# Shaping a minibinder for a LON substrate-binding domain protein

The target is the LON peptidase substrate-binding domain-containing protein from a Planctomycetota bacterium.

Target sequence: MRPPGQMPLFPLPDHVLLPGVPAPYRVFEPRYRALVRDLLEIAPEQRWLAMPRLAMGWEADYADSPAFLPMASASLVTRIEPAADGQFHILVLGQVRVRLTEIPSSRPYRLASAEVVDDLTAAGEDATASMRRLLGHLTALGDRIDLPPEECARLLAAEDGHAQLVDRLASLLLAKADDRQDVLESRYLPQRIAIIERTLARFSEKQQSIGDRWKPSAN

Starting minibinder, 69 residues: MSSIIDYIYESVLEELEEYYGGDEFDFDEFLDILDDIDDFTDEIIDFFSDTELRLLFYLVKREIKLENE

Folding the sequences together gives this model.
Amino acid sequence: MRPPGQMPLFPLPDHVLLPGVPAPYRVFEPRYRALVRDLLEIAPEQRWLAMPRLAMGWEADYADSPAFLPMASASLVTRIEPAADGQFHILVLGQVRVRLTEIPSSRPYRLASAEVVDDLTAAGEDATASMRRLLGHLTALGDRIDLPPEECARLLAAEDGHAQLVDRLASLLLAKADDRQDVLESRYLPQRIAIIERTLARFSEKQQSIGDRWKPSAN
Amino acid sequence: MSSIIDYIYESVLEELEEYYGGDEFDFDEFLDILDDIDDFTDEIIDFFSDTELRLLFYLVKREIKLENE
């Protein structure tokens, strides 16, 4: 699905949403409550926003207009539920990589133009070899990940499914926003896989915990 | 919440500790717990394949084990 050329921004500290990944958010700041109220006035299939990661030093300017990293996922808000005190609970689904350029906003929240960033074409054997290694690492995690041979074959045969699967695996496996941002900014699929592989190697030898991801988001 | 893992882990931890002593649950029990949390969780797990949900299960159990050790 192609995103619109412009969309609202919902930038958060230390957060990266990847394409194909759902994530829930509590919306309590007045500017972002206005964003959600505005989304309720349009058709559900047109409720786009982007969630760029805030740049280093955001703490000083958070309430104003801190700088953000321009590569983000254009995302759809698939569910909006009212909560106490005019707040909302929303479900957001990442869709496609975009490069953002901020534009003036007449609303309390920021706006940007969005340009779709397409993946670079990889040679088929390079992508297949990279994917085979990644699946091998996953099956090596033992009994707790029962990856049946027919599922592995299906995943390897899916020409367009590799990119989506890799982004979804990155969202599950990479605890650090820096690593997720590196995956987001990598237009070459084997490079995304390599980032995940480095984390899996540390994960199987070291007791890298989900704890780096345990702390809730500020928003 | 910023990530799906954080959301699931927080939502599931209270149920897991109350009913299963932390880390003594299987995949089917994990899925039963997820079904009981809320409609957001139901919609979230529908986006994931069986393989991805088994990975999530492993990550949650590993985190619980690491915190208990």

Every structure here is a model, and every binding outcome is a prediction drawn from it rather than a measurement.

## The target's strands and the binder's helices

How would the binder swaps F40L+F48L+R62F+E63K change the interaction with the target? They are predicted to weaken it greatly. The binder's F40 lies across target R79, E81, H89, I90 and L91, whereas leucine reaches only L91. L48 loses the ring's contacts with target P22, R168 and L172, and K63 drops the hydrogen bonds to target S209 and G211. Position 62 trades target F203 for L141, and the pose shifts. The starting design remains the parent, the best design so far and the base for the next step.

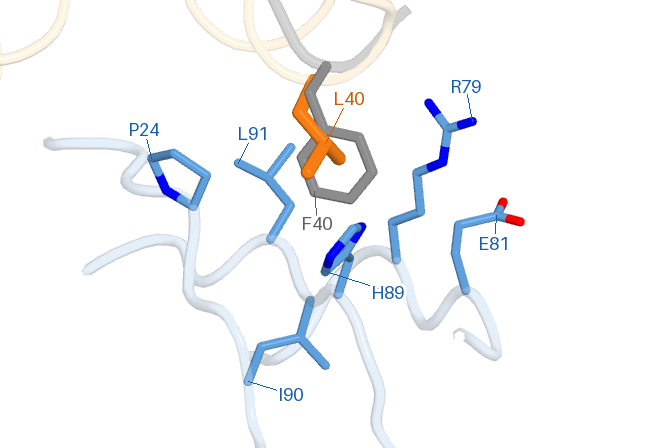
F40L beside target R79, E81, H89 and L91, with the old side chain gray, the new one orange and target residues blue. Throughout, dashed lines are the polar contacts of just the one model drawn; only those that persist from model to model count as bonds in the text.

Does I44L+L59F affect how the binder binds? It seems to: predicted binding weakens, and the parent stays. L44 keeps target P22 and P24 but loses L91. F59 keeps target L173 and finds I145, giving up L172, F203 and I210, while the binder's E63 and L66 let go of target S209. Both swaps preserve greasiness, so shape is the likely problem.

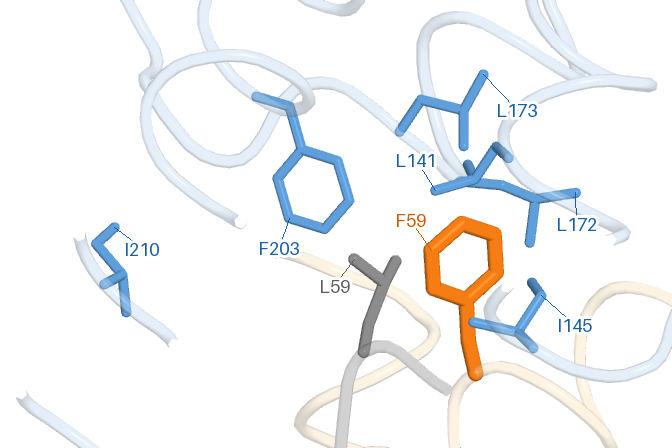
L59F among target I145, L172, L173, F203 and I210.

Would F40W+R54H compromise the binder's hold? Unlikely; the modelled hold stays about the same, and neither swap is kept. Tryptophan covers the same strand residues as phenylalanine and adds a hydrogen bond to target E81. R54 only grazes target I145 and D146, while H54 rests against target E151. Contacts lost elsewhere, with target T78, S209 and I210, may offset the additions.

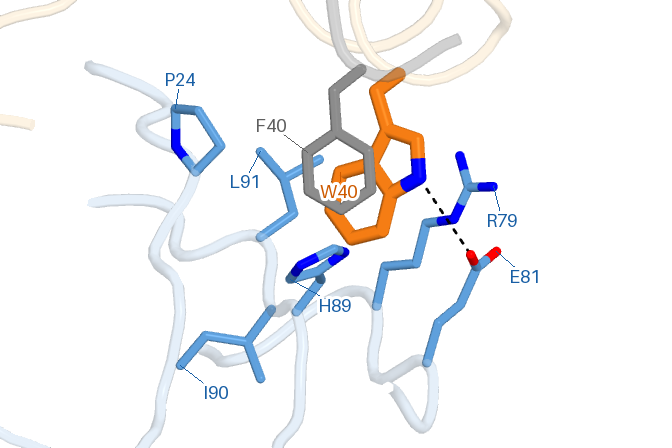
F40W with target R79, E81, H89, I90 and L91.

## Helix 1 and the contacts along helices 3 and 4

What would I4K+Y9D do to the interaction? It would weaken it, according to the prediction, so the parent stands. The binder's I4 sits against target P22, but lysine merely brushes target W214 and P216, and position 9 has no steady partner either way. The binder shifts, gaining a salt bridge from its D6 to target R180 while its Y7 leaves target P24. A charged side chain may be a poor substitute beside a nonpolar proline ring.

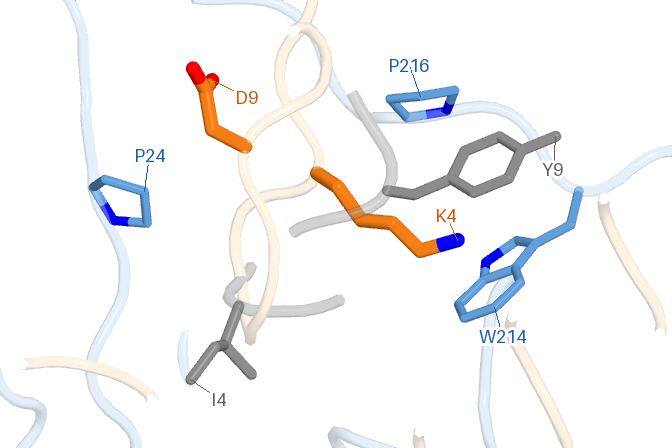
I4K+Y9D with target P24, W214 and P216, the old binder laid onto the new pose.

Does D6N+F40L+L55G+L66Y make a difference to binding? It appears to: computed binding weakens sharply, and the swaps are dropped. The variant cannot be placed reliably, so its contacts are unknown. In the parent, D6 hydrogen-bonds to the backbone of target W214, F40 covers the strands, L55 meets target L138 and L172, and L66 touches target S209. Glycine removes a nonpolar side chain and tends to destabilize helices, making it one suspect among several.

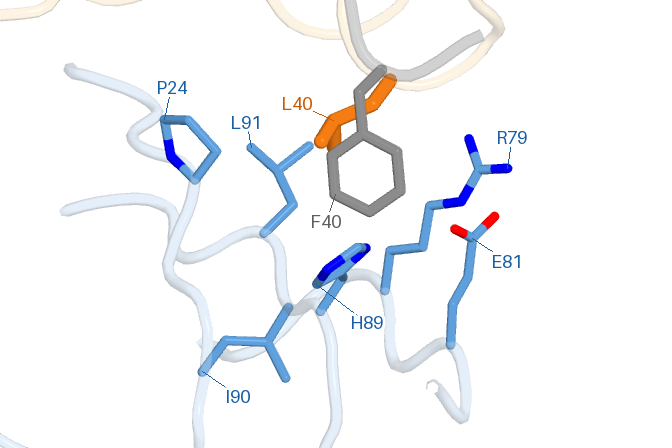
F40L with target P24, R79, E81, H89 and L91.

Would D39M+F48L+L55F+E63K loosen the hold? Yes, it is predicted to, and the parent stays. M39 still touches target R79 but cannot form aspartate's salt bridge. L48 only skims target R168, and K63 again loses the hydrogen bonds to target S209 and G211. F55 keeps target L138 and exchanges L172 for L147 and L169, though its own effect cannot be separated from the surrounding losses.

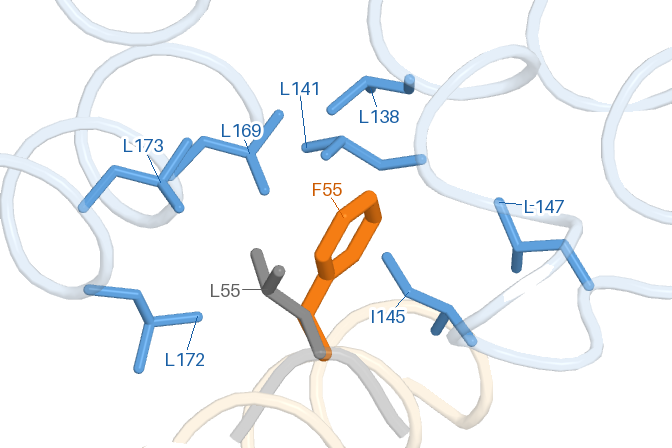
L55F among target L138, L147, L169 and L172.

How would D6N+I44V+E52G+K65M change the interaction? It would be expected to weaken it severely, and nothing carries forward. No trustworthy pose emerges to explain why. In the parent, D6 holds target W214, I44 fits against target P22, P24 and L91, and E52 forms a salt bridge with target R168, while the binder's K65 has no steady partner. Glycine cannot make that bridge, and valine offers less nonpolar surface than isoleucine.

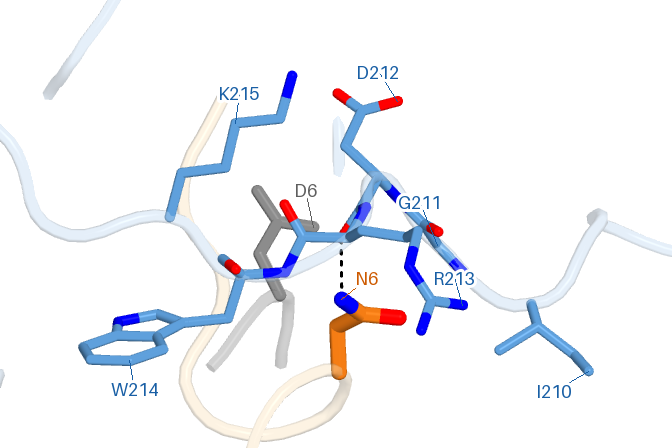
D6N beside the target stretch from I210 to K215.

Does D39Q+F40Y+R62V+E63G affect binding? It seems to: modelled binding weakens, leaving the parent in place. Q39 loses the salt bridge to target R79. Y40 retains target R79, E81 and H89 but leaves I90 and L91, perhaps because its hydroxyl repositions the ring. V62 gives up target F203 for a glancing touch on I145, and G63 has no side chain to make glutamate's hydrogen bonds.

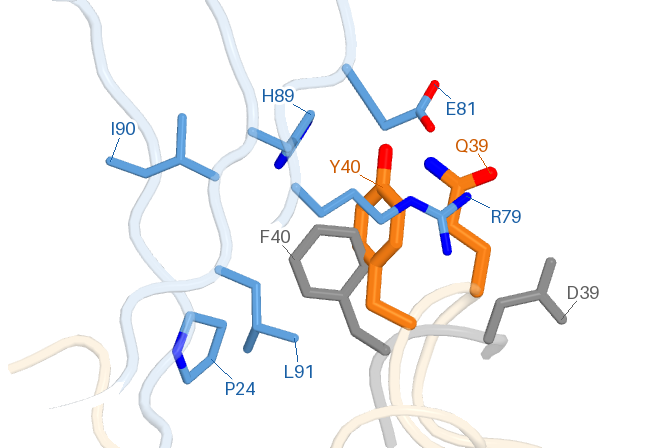
F40Y+D39Q with target R79, E81, H89, I90 and L91.

## Helix 4 and the target's leucines

Would I5Y+T51L+E52D+Y58F compromise the hold? Unlikely; the predicted hold becomes far tighter, and this design is the new parent. T51 touches only target L147, whereas leucine also reaches target L138, L155 and L165. F58 keeps target L141 and I145 and adds R144. D52 preserves the salt bridge to target R168, Y5 keeps target L172 but loses I210, and the binder's S2 gains a backbone hydrogen bond with target R180. Replacing a small polar residue with a greasy one among leucines is a plausible source of the gain, but no swap is tested alone.

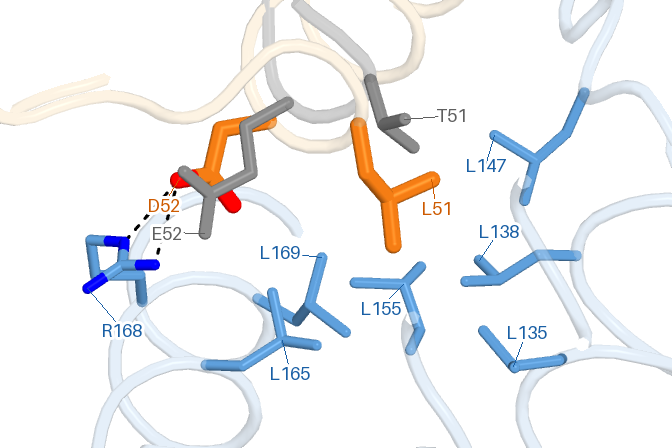
T51L+E52D with target L138, L147, L155, L165 and R168.

How would E43Q+R54Q alter the interaction? It is predicted to weaken it greatly, so the new parent stays. Q43 still touches target R79 and L91, but lacks the charge for a salt bridge to the arginine. Q54 turns faint contacts with target I145 and D146 into firmer ones, including a hydrogen bond to the latter's backbone. Meanwhile the binder's Y5 loses target L172 and its F58 loses target I145. An added hydrogen bond does not guarantee a better interface.

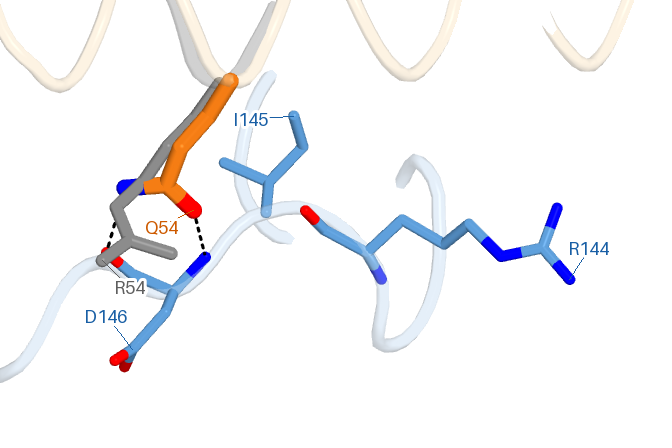
R54Q beside target R144, I145 and D146.

## Helix 3 and the turn into helix 4

Does I44V+F47I+S49L+F57K affect how the binder binds? It appears to: predicted binding falls steeply, and the swaps are discarded. The pose is too uncertain to read. In the parent, S49 and F57 hardly reach the target, but I44 contacts target P22, P24 and L91, and F47 contacts target P22 and L93. Shrinking both side chains may leave that nonpolar patch poorly covered.

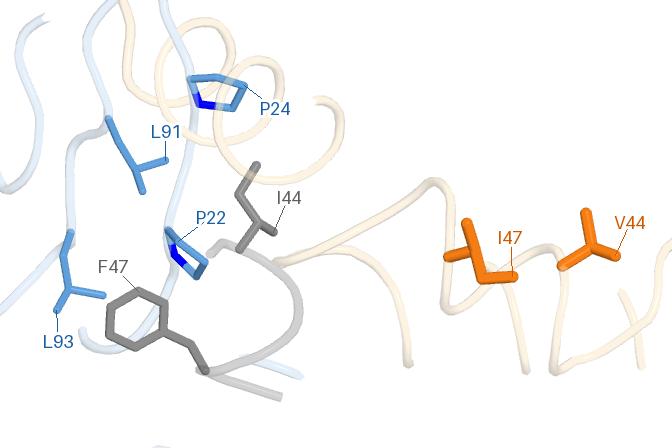
F47I+I44V with target P22, P24, L91 and L93, the variant laid onto the earlier design's pose.

Would F40E+E43S undermine the hold? Yes, severely in the model, and the parent stands. E40 abandons the ring's broad footprint and touches only target P24. S43 replaces the salt bridge to target R79 with a hydrogen bond and loses target L91. Polar side chains probably cover this partly greasy surface badly, and target E81 may also repel the new glutamate.

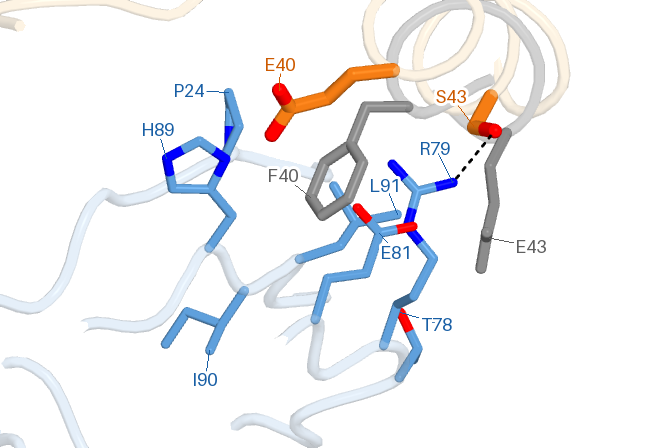
F40E+E43S with target P24, R79, E81 and L91.

What would Y5F+F48Q+L51F+E69A do to the interaction? It would be expected to weaken it greatly, so none of it is kept. Q48 loses target R168 and L172 and only grazes P22, while F5 loses target L172. Position 69 has no steady contact before or after. F51 spreads to target I145, C152 and L169 but leaves L165, and the pose shifts. The larger ring may be too bulky here, or its gains may be outweighed by losing the binder's F48.

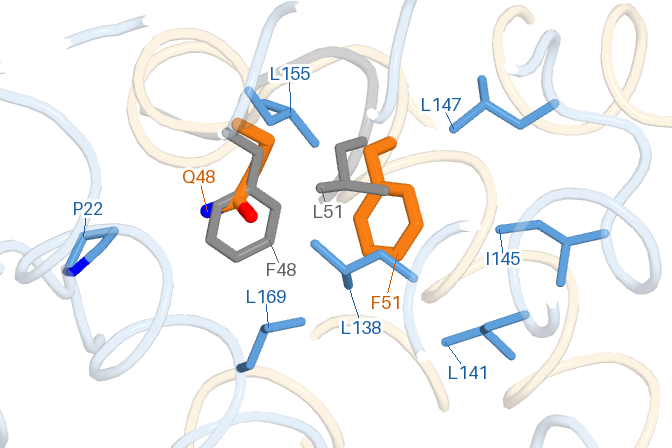
L51F+F48Q with target P22, L138, I145, L147, L155 and L169.

Does D52E+L55F affect binding? It seems to: predicted binding improves, and both swaps enter the parent. L55 touches target L172 and L173, and phenylalanine keeps these while extending to target L138, L141, L169 and L200. The restored E52 retains the salt bridge to target R168, and its longer chain meets target L165. The binder's F47 also regains a backbone hydrogen bond with target R168, and its L56 reaches target L172. A broad ring appears to suit this leucine-lined surface. When L55F appears in the sixth step, its companion swaps or the different parent may hide that fit.

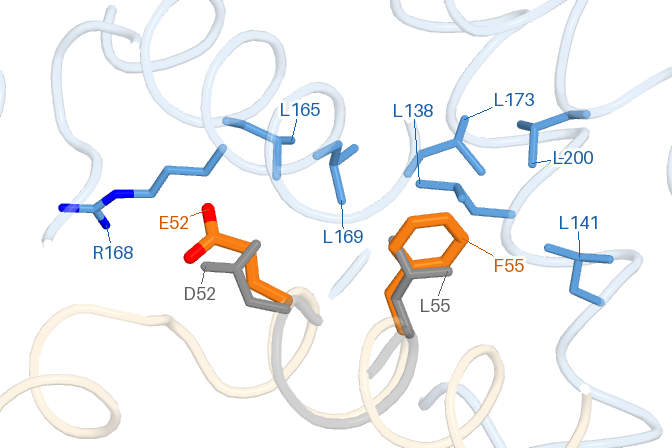
L55F+D52E among target L138, L141, L165, R168, L169, L173 and L200.

## The binder's N-terminus and helix 4

Would M1S+Y9F compromise the hold? Yes, the computed hold is far weaker, and the parent stays. M1 only brushes target H15, and neither serine there nor either ring at position 9 makes a steady contact. The binder's S2 loses its bond with target R180 and its I4 loses target V21, but these changes hardly explain so large a drop.

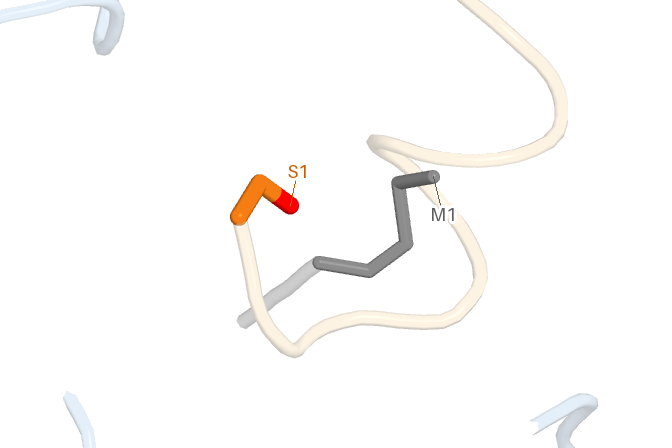
M1S, with no target residue close enough to be drawn.

How would Y5H+F40Y+F58Q+R62L change the interaction? It is predicted to weaken it greatly, and the swaps are set aside. Y40 hydrogen-bonds to the backbone of target H89 but loses target R79, E81, I90 and L91. Q58 likewise bonds to the backbone of target D143 while leaving target L141, R144 and F203. In the shifted pose, H5 adds target L173 and A175, and L62 adds target Q207. The new contacts seem a poor exchange for broad aromatic packing.

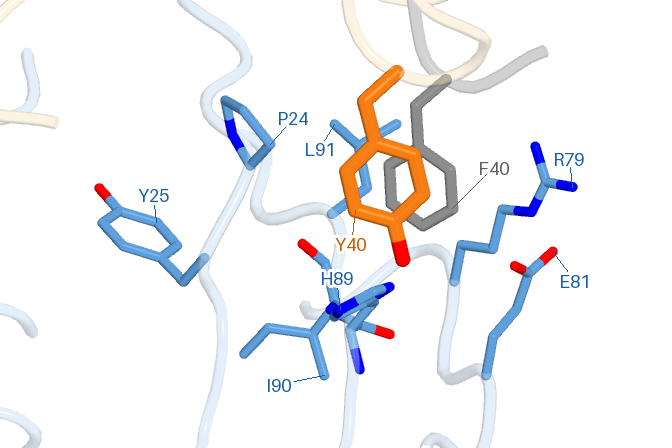
F40Y with target P24, R79, E81, H89 and L91.

Does I4P+E52D affect binding? It appears to: modelled binding weakens sharply, so the parent remains. Position 4 moves from target V21 and S171 to P22 and A23, and proline may constrain the start of helix 1. D52 keeps the bridge to target R168 but falls short of target L165. The binder's F48 and L56 also lose target L172, and its L59 loses target L173.

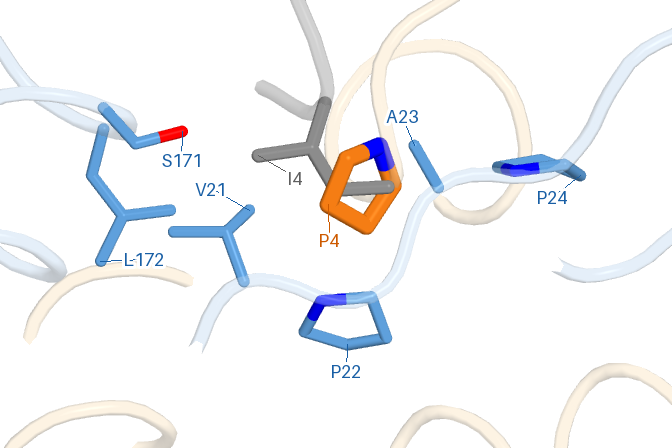
I4P beside target V21, P22, A23 and S171.

Would D6E+E52D loosen the hold? Yes, by a large predicted margin, and neither swap is kept. D6 has no steady partner, and E6 only skims target W214 and P216. D52 again keeps its salt bridge and loses target L165, while the binder's S2, I4 and F48 lose target R180, V21 and L172, respectively. The repeated loss suggests that this parent prefers glutamate at 52, although E52D is never isolated and belongs to a much improved design in the ninth step.

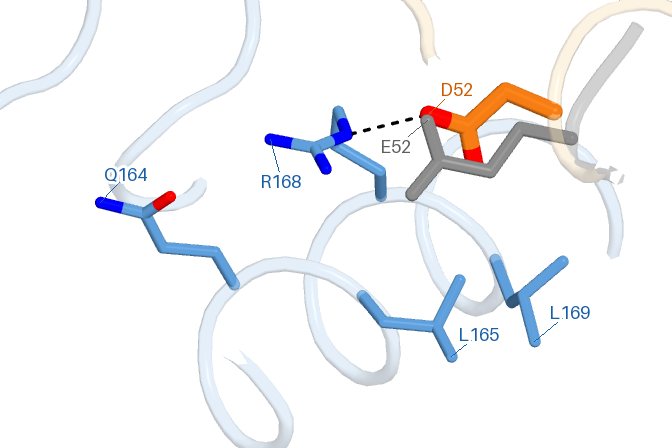
E52D with target Q164, L165, R168 and L169.

## The whole interface

The best design comes from the fourteenth step. It carries I5Y+T51L+L55F+Y58F, with E52 back as it began, and is predicted to bind far better than the start, in a confidently modelled pose.

Final sequence: MSSIYDYIYESVLEELEEYYGGDEFDFDEFLDILDDIDDFTDEIIDFFSDLELRFLFFLVKREIKLENE

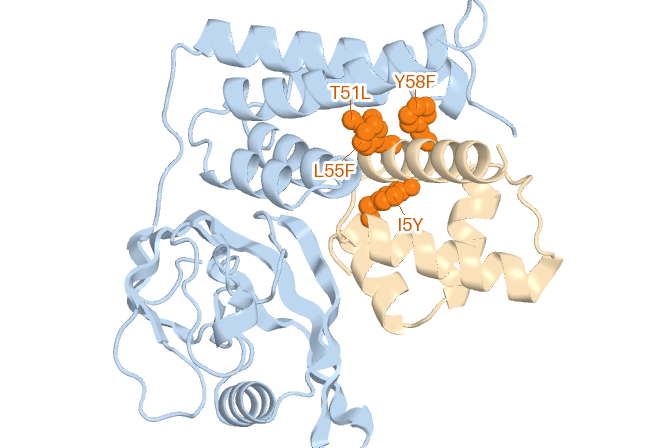
The final complex, with the target pale blue, the binder pale orange and side chains that differ from the start as orange spheres.

Against the target's helices, the predictions favor a generous nonpolar face on binder helix 4. L51 meets target L147 and L165, F55 spreads among the target's leucines, and F58 and L59 extend the cover toward target F203. An acid at binder position 52 pairs with target R168, and glutamate looks preferable once F55 is present. Because the swaps come in groups, these individual preferences are inferences.

Against the target's strands, the predictions favor phenylalanine at binder position 40, with tryptophan apparently tolerated, and a charged E43 facing target R79. The binder's I44, F47 and F48 supply nonpolar bulk around target P22. Its N-terminus seems best left undisturbed, with S2, I4 and Y5 reaching target R180, V21 and L172, respectively.

The predictions disfavor designs that shrink the rings at binder positions 40, 47 or 48, put polar groups at 40, 48 or 58, remove the acids at 43 or 52, or place glycine in helix 4. In these models, the target favors broad, well-fitted nonpolar contact, flanked by salt bridges to its R79 and R168.